The surface this binder covers is a greasy patch with charged edges: leucine, isoleucine, valine, phenylalanine and methionine side chains from helices, loops and short strands, with arginines, aspartates and a glutamate around them. The target is a helix-turn-helix protein from Cyanophyceae, possibly one domain of a longer chain; folds of this kind often bind DNA. The binder is a nanobody, touching the patch with its three CDR loops and a little framework. Nothing here was tested at the bench: the structures are computed, and every effect on binding is a model's prediction.

Target sequence: MGLVKLRIKEFAAREGWTLKEVSERSKVPYSTVKSYAVSPGMVMADLTALRRLARTFDVLIEDLFDVVEE
Starting nanobody: EVQLVESGGGLVQPGGSLRLSCAASGRIYRINAMGWYRQAPGKGRELVAGIIVVINIIGYADSVKGRFTISRDNAKNTLYLQMNSLRPEDTAVYYCAFLVATPSGRPGDTEDYWGQGTLVTVSS

The two are predicted to dock like this:
């Protein structure tokens, strides 16, 4: 069974942004961004936050998710 | 242009069941995500269950896992929430939300649509 997590750190690294900068650009609270970035598995993420992050990284919402083991 | 209408709320005893429905109408280009939120008096709105449509990922808040089931009818653009083993702490106004892509949008361009809410009261 694969784990699903959010690719927040990967996209931040691609842009050269800190998690604080991700928060500032997306208007998603820093605590939320950090929580999503460090969670190791299936994360119940707010849909509005997902929308803002996808727009900030210029990707589709589904691109934010990664199946780690399958 | 998209309108969401919730139904199925009401008063129920602890341990009871309710089924919420959310019917979408209007011109819908593409639904990216769907979900149920709730807001209890004096608390913030929280996500209860959600679906990321293209990759078919379904998630639940820990407080409802095993008791609530989210589902949808693709043909009717209708979202459901089956709520079993209801508890007084489930008392809240329940809202459905759809994230809908825009035809001319860039990646990640969606609009969120919300219903007006349906009240669920769990009390003896």
């Amino acid at each position: 069974m694969g784990l699903v997590k959010l690719r927040i750190k990967e996209f931040a690294a691609r842009e050269g942004w800190t998690l604080k900068e991700v928060s500032e650009r997306s208007k998603v609270p820093y605590s939320t961004v950090k929580s999503y970035a460090v969670s190791p598995g299936m994360v119940m993420a707010d849909l509005t936050a997902l929308r803002r992050l996808a727009r900030t990284f210029d990707v589709l919402i589904e691109d934010l998710f990664d199946v780690v083991e399958e | 242009e998209v309108q969401l209408v919730e139904s199925g709320g009401g008063l129920v005893q602890p341990g009871g069941s309710l089924r919420l429905s959310c019917a979408a109408s209007g011109r819908i280009y593409r639904i990216n995500a769907m979900g149920w939120y709730r807001q209890a008096p004096g608390k913030g709105r929280e996500l209860v269950a959600g679906i990321i449509v293209v990759i078919n990922i379904i998630g639940y808040a820990d407080s409802v896992k095993g008791r609530f089931t989210i589902s949808r009818d693709n043909a009717k653009n209708t979202l459901y929430l089956q709520m079993n083993s209801l508890r007084p702490e489930d008392t809240a106004v329940y809202y459905c939300a759809f994230l809908v892509a825009t035809p001319s949008g860039r990646p990640g361009d969606t609009e969120d649509y919300w219903g007006q809410g349906t009240l669920v009261t769990v009390s003896s």

Numbering simply runs along each chain, so it won't match the usual antibody schemes. In the starting model, CDR1 and CDR3 meet target helix residues L47 and R51, CDR2 covers V4, E62 and F65, and the tip of CDR3 reaches R55 and V59. Each step below changes the best design so far, which I call the parent.

The first step is D109W, in CDR3. So here's the deal with the D109W variant: it is predicted to bind the target about as well as the parent. In the parent, the binder's D109 forms a salt bridge with the target's R55. W109 gives up that charge pairing but still rests against R55. A plausible reading is that a broad aromatic surface against the arginine makes up for the lost charge attraction. With no gain to bank, the parent keeps D109.

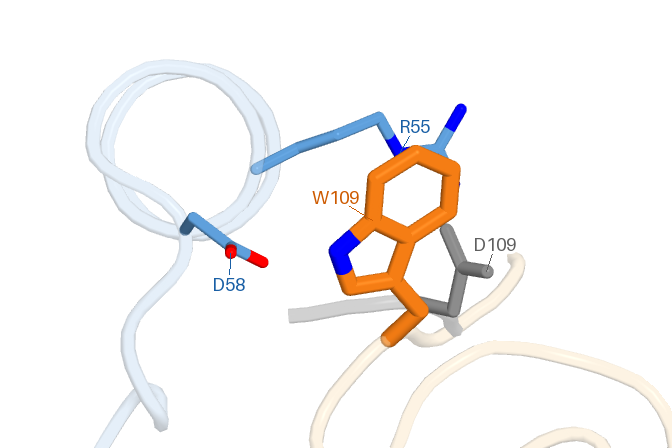
Close-up of D109W with target residues R55 and D58; the old side chain is gray, the new one orange and the target's residues blue. Only one of the repeated predictions is pictured each time, with dashes for its possible hydrogen bonds; the text goes by what most predictions agree on, which may be fewer bonds.

Next is L99S, also in CDR3. Our model suggests that L99S strongly hinders recognition of the target. The binder's L99 sits against the target's L47 and R51, right in the middle of the patch. The model can't place the serine variant reliably, so there are no new contacts to read. The likely problem is that serine is smaller and polar, a poor substitute for leucine against a greasy surface. L99 stays.

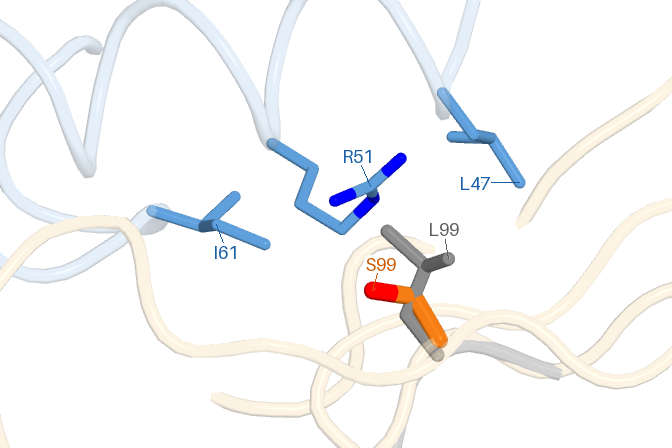
Close-up of L99S, laid onto the earlier design's pose, with target residues L47, R51 and I61.

The third step pairs two CDR2 substitutions, I55V/I57V. In simulations of the complex with the target, the I55V/I57V variant is predicted to bind more favorably than the parent. Both valines keep their isoleucine's partners: V55 touches the target's E62 and F65, and V57 touches V4. Elsewhere, the binder's N32 and V54 now reach I61, and D112 gains a hydrogen bond to T48. Perhaps the slimmer side chains let the neighboring loops settle closer, but the pair was only tried together, so neither valine can claim the credit. Both carry forward into the new parent.

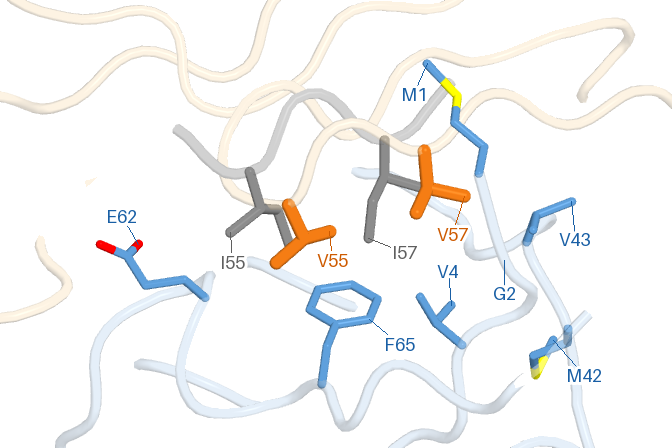
Close-up of I55V/I57V with target residues M1, G2, V4, M42, V43, E62 and F65.

I52H stays in CDR2. The I52H variant looks like a worse binder than the parent, by the model's estimate. I52 rests on the target's F65. H52 turns to A45 instead, touching it and hydrogen-bonding to its backbone. The binder's P107 and G108 pick up contacts with D58 and R55, but V54 loses I61 and V55 loses E62. My inference is that a polar histidine is a weak replacement for a greasy side chain beside a phenylalanine. The parent keeps I52.

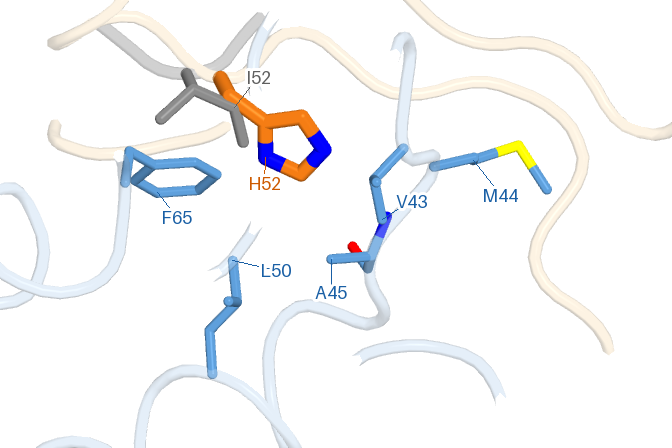
Close-up of I52H with target residues V43, M44, A45, L50 and F65.

A33T moves to CDR1. Predicted interface score for A33T against the target: likely far worse than that of the parent. The binder's A33 is a small side chain resting on the target's L47. The threonine version gets no trustworthy placement, so what replaces that contact is unknown. Threonine is both bulkier and more polar than alanine, and either could hurt in a snug spot against a leucine. A33 stays.

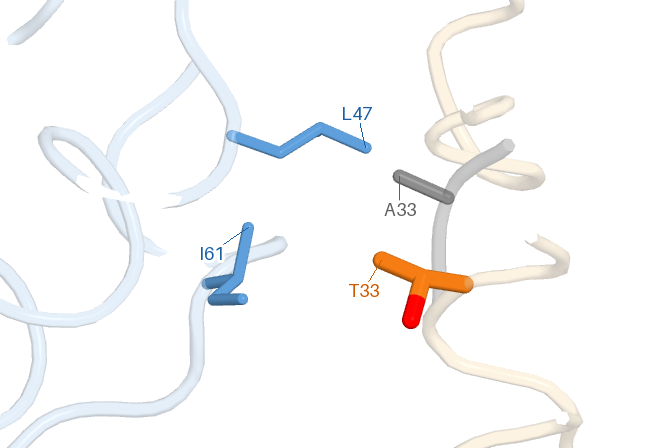
Close-up of A33T with target residues L47 and I61.

V57F/R106W combines a CDR2 substitution with one in CDR3. With V57F/R106W, the association of this binder with the target seems to deteriorate in the model. F57 keeps V4 and adds the target's M42 and V43. R106 starts out near R55, an unhelpful pairing of two positive charges, and W106 finds no lasting partner on the target. On contacts alone, CDR2 looks richer than before, so the contacts don't explain the drop. Nor can it be pinned on one of the two substitutions. Neither is kept.

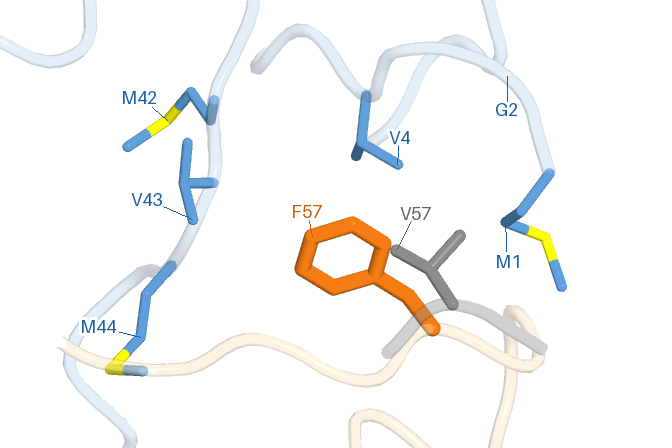
Close-up of V57F with target residues M1, G2, V4, M42, V43 and M44.

F98Y/G108S changes two CDR3 positions. So here's the deal with the F98Y/G108S variant: it is predicted to bind the target worse than the parent. F98 only grazes the target's L47, and Y98 has no stable contact at all. S108 does more than the glycine it replaces, which just skims V59 and L60: it hydrogen-bonds to D58 and touches V59. T110 also gains R51, while D112 loses its hydrogen bond to T48. Perhaps the new polar contact costs more in loop adjustment than it returns, though the two substitutions can't be separated. The parent is unchanged.

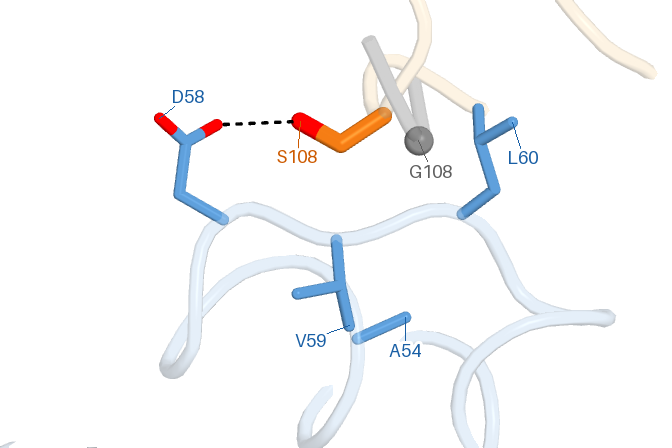
Close-up of G108S with target residues A54, D58, V59 and L60.

L99G returns to a CDR3 position seen earlier. Our model suggests that L99G strongly hinders recognition of the target. In the current parent, L99 touches the target's L47, R51 and I61. The glycine variant has no dependable modeled position, but glycine has no side chain to offer those residues. That fits the serine result: take the greasy bulk away here and the prediction collapses. L99 stays.

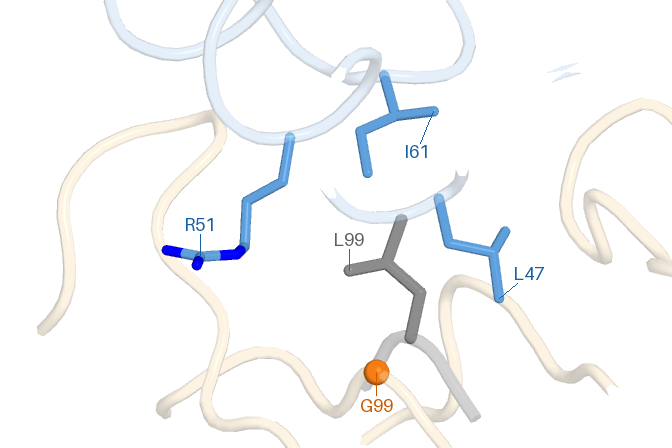
Close-up of L99G with target residues L47, R51 and I61.

V54D/R106M joins a CDR2 substitution to a CDR3 one. In simulations of the complex with the target, the V54D/R106M variant is predicted to bind far less favorably than the parent. V54 rests on the target's I61 and E62, while R106 sits near the like-charged R55. Neither new side chain can be placed with confidence. An aspartate at 54 would bring a negative charge toward E62, also negative, and that is my leading suspect. R106M came along too, so the blame stays unproven. Both original residues remain.

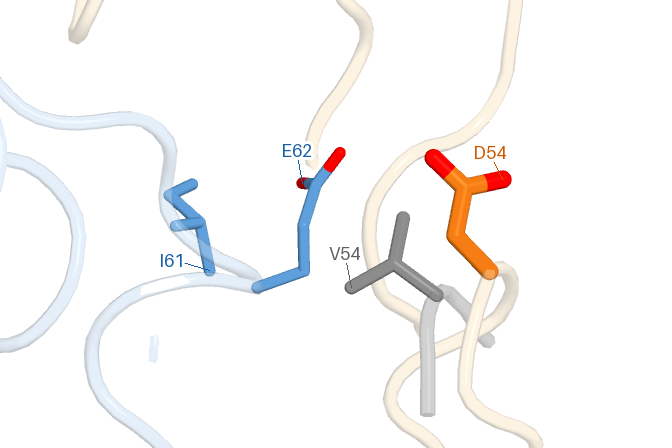
Close-up of V54D with target residues I61 and E62.

N32S is a single CDR1 substitution. The N32S variant looks like a worse binder than the parent in the model. N32 rests on the target's I61, whereas S32 only brushes I61 and E62. The neighbors shift too: I52 gains I61 and V57 gains F65, but V54 loses I61, V55 loses E62, and D112 loses its hydrogen bond to T48. The simplest reading is that serine is too short to fill asparagine's place. N32 stays.

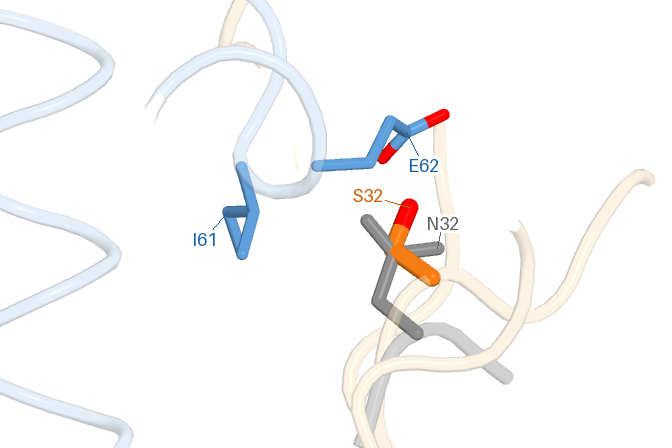
Close-up of N32S with target residues I61 and E62.

T110I sits in CDR3. Predicted interface score for T110I against the target: likely better than that of the parent. T110 merely skims the target's R51 and I61, while I110 rests firmly on both. The binder's P107 also gains L60. There are costs, since L99 loses I61 and D112 loses its hydrogen bond to T48. Presumably a larger, greasier side chain suits the isoleucine and the carbon-rich part of the arginine. I110 carries forward into the new parent.

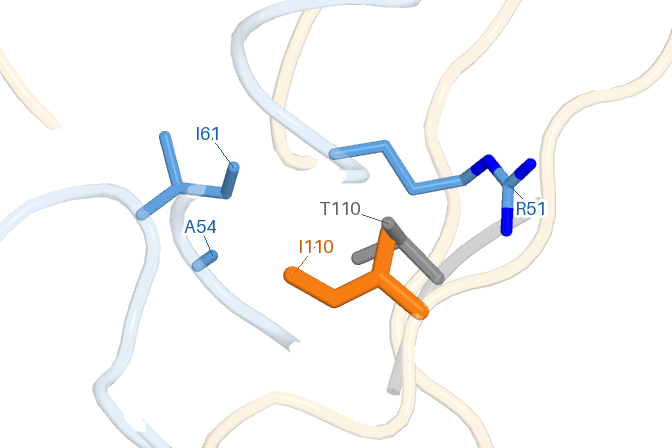
Close-up of T110I with target residues R51, A54 and I61.

G35I/V54I pairs a CDR1 substitution with one in CDR2. With G35I/V54I, the association of this binder with the target seems to deteriorate badly, according to the model. G35 just grazes the target's L47, and V54 covers I61 and E62. Neither isoleucine has a reliable modeled placement. V54I is a modest increase in size, but G35I puts a branched side chain where there was none, so crowding at 35 is the likelier trouble. This step alone can't settle it. The parent keeps G35 and V54.

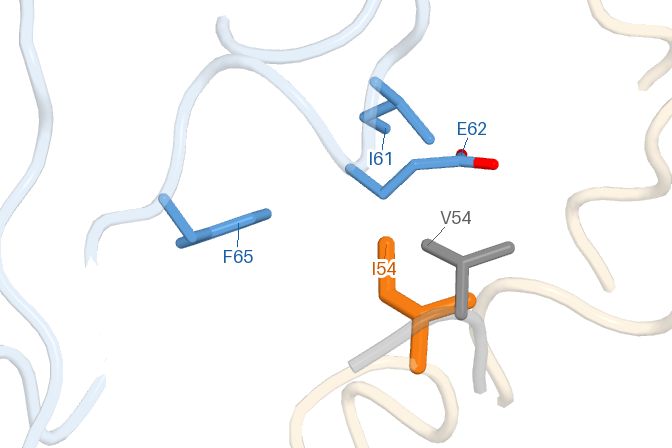
Close-up of V54I with target residues I61, E62 and F65.

G35L tests the CDR1 position on its own. So here's the deal with the G35L variant: it is predicted to bind the target far worse than the parent. Again G35 starts with only a light touch on the target's L47, and again the new side chain can't be placed with confidence. Leucine is greasy, which ought to suit L47, so lack of room is the more natural explanation. This shows that bulk at 35 is enough to cause a large predicted loss, though it doesn't clear V54I. G35 stays.

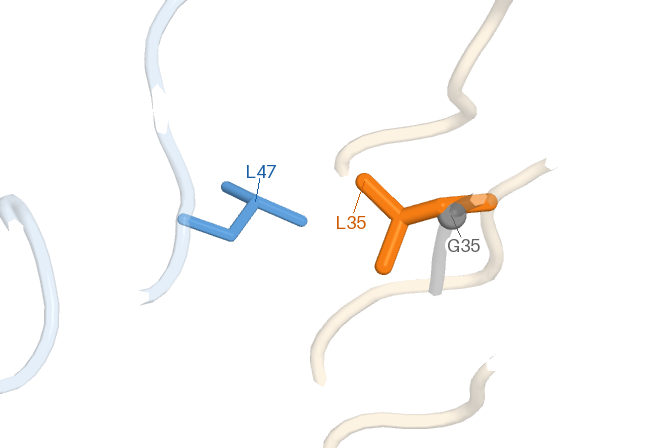
Close-up of G35L with target residue L47.

D112L is near the end of CDR3. Our model suggests that D112L enhances recognition of the target. D112 forms a salt bridge with the target's R51. L112 drops it and rests on L47 and T48 instead. Around it, L99 trades L47 for I61, P107 gains D58, and the backbone of I110 hydrogen-bonds to R51. A greasy side chain against L47 seems to be worth more here than the charge pair. L112 carries forward into the new parent.

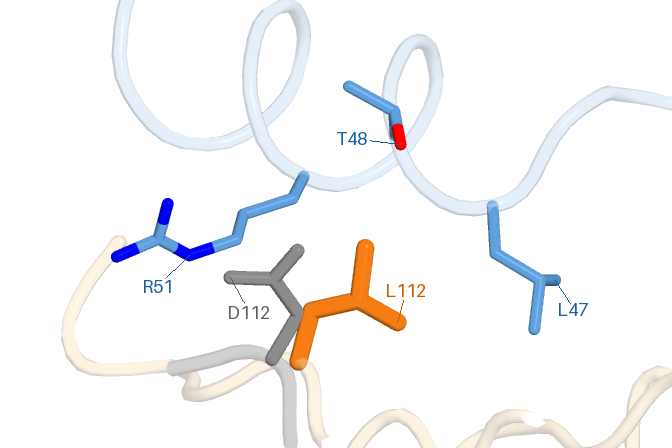
Close-up of D112L with target residues L47, T48 and R51.

V57T/E111N spans CDR2 and CDR3. In simulations of the complex with the target, the V57T/E111N variant is predicted to bind about as favorably as the parent. T57 still rests on the target's V4, and V55 now reaches V4 as well. E111 has a salt bridge with R51, which N111 reduces to a light touch. Threonine is close to valine in size, which may be why CDR2 holds its place. With two substitutions at once, a small loss could be hiding a small gain. The parent keeps V57 and E111.

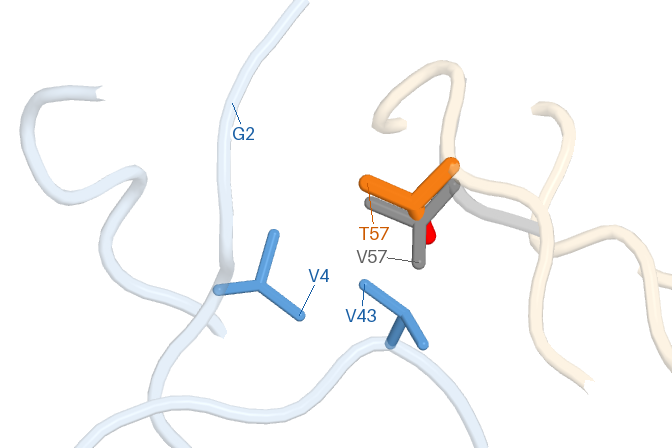
Close-up of V57T with target residues G2, V4 and V43.

V55F goes back to CDR2. The V55F variant looks like a worse binder than the parent, as the model sees it. F55 keeps E62 and F65 and adds the target's V67. N32 gains a hydrogen bond to E62, R106 a salt bridge with D58, and G108 a backbone hydrogen bond to D58. The one listed loss is V54's contact with I61. That tally doesn't explain a worse result; a strained fit around the larger ring is possible, but the model doesn't show it directly. V55 stays.

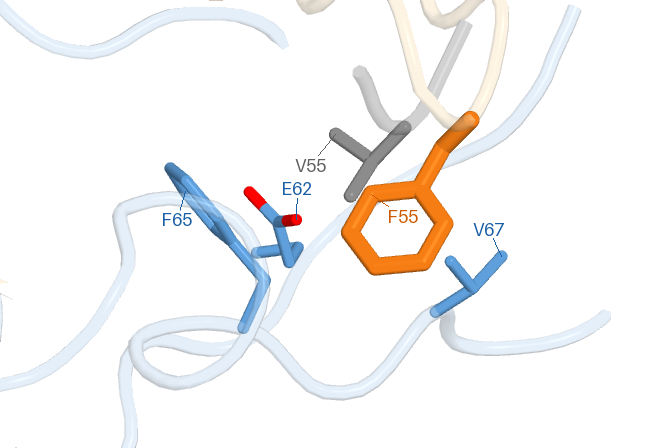
Close-up of V55F with target residues E62, F65 and V67.

That was the last step. The best design overall is the start plus I55V, I57V, T110I and D112L, and it is predicted to bind far better than the start. Confidence in its modeled interface is only moderate.

Final nanobody: EVQLVESGGGLVQPGGSLRLSCAASGRIYRINAMGWYRQAPGKGRELVAGIIVVVNVIGYADSVKGRFTISRDNAKNTLYLQMNSLRPEDTAVYYCAFLVATPSGRPGDIELYWGQGTLVTVSS

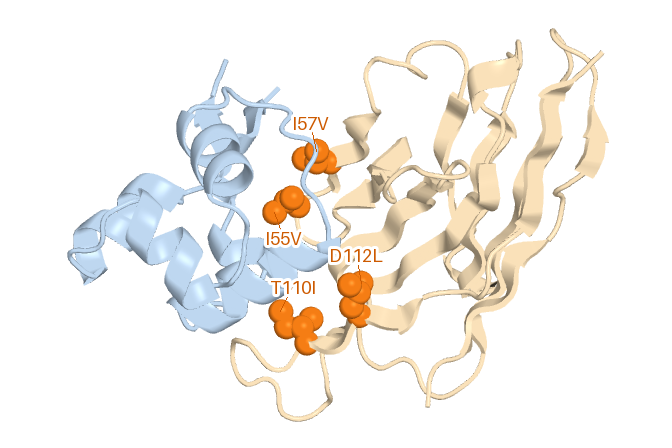
The whole final complex, with the target pale blue, the binder pale orange, and the side chains that differ from the start shown as orange spheres.

So what does this target want from a binder? The predictions favor a greasy CDR3 core over L47, R51 and I61. Position 99 needs a real hydrophobic side chain, as both serine and glycine fail badly there. Isoleucine at 110 and leucine at 112 each help on their own, even though the leucine costs a salt bridge with R51.

In CDR2, keep 52 greasy for F65 and keep 55 and 57 modest in size. Valine works at both as a pair, and phenylalanine at 55 is predicted to hurt. At 57, phenylalanine was only tried alongside R106W, so that warning is softer. At 54, valine serves I61 and E62 well; aspartate is a poor bet beside E62, though it was never tested alone.

In CDR1, asparagine at 32 beats serine, alanine at 33 beats threonine, and 35 should stay glycine. Charge matters less than you might guess: D109 can become tryptophan with little predicted change. The main things to avoid are polar or missing side chains over the greasy center, extra bulk where CDR1 meets L47, and counting contacts as if more always meant better.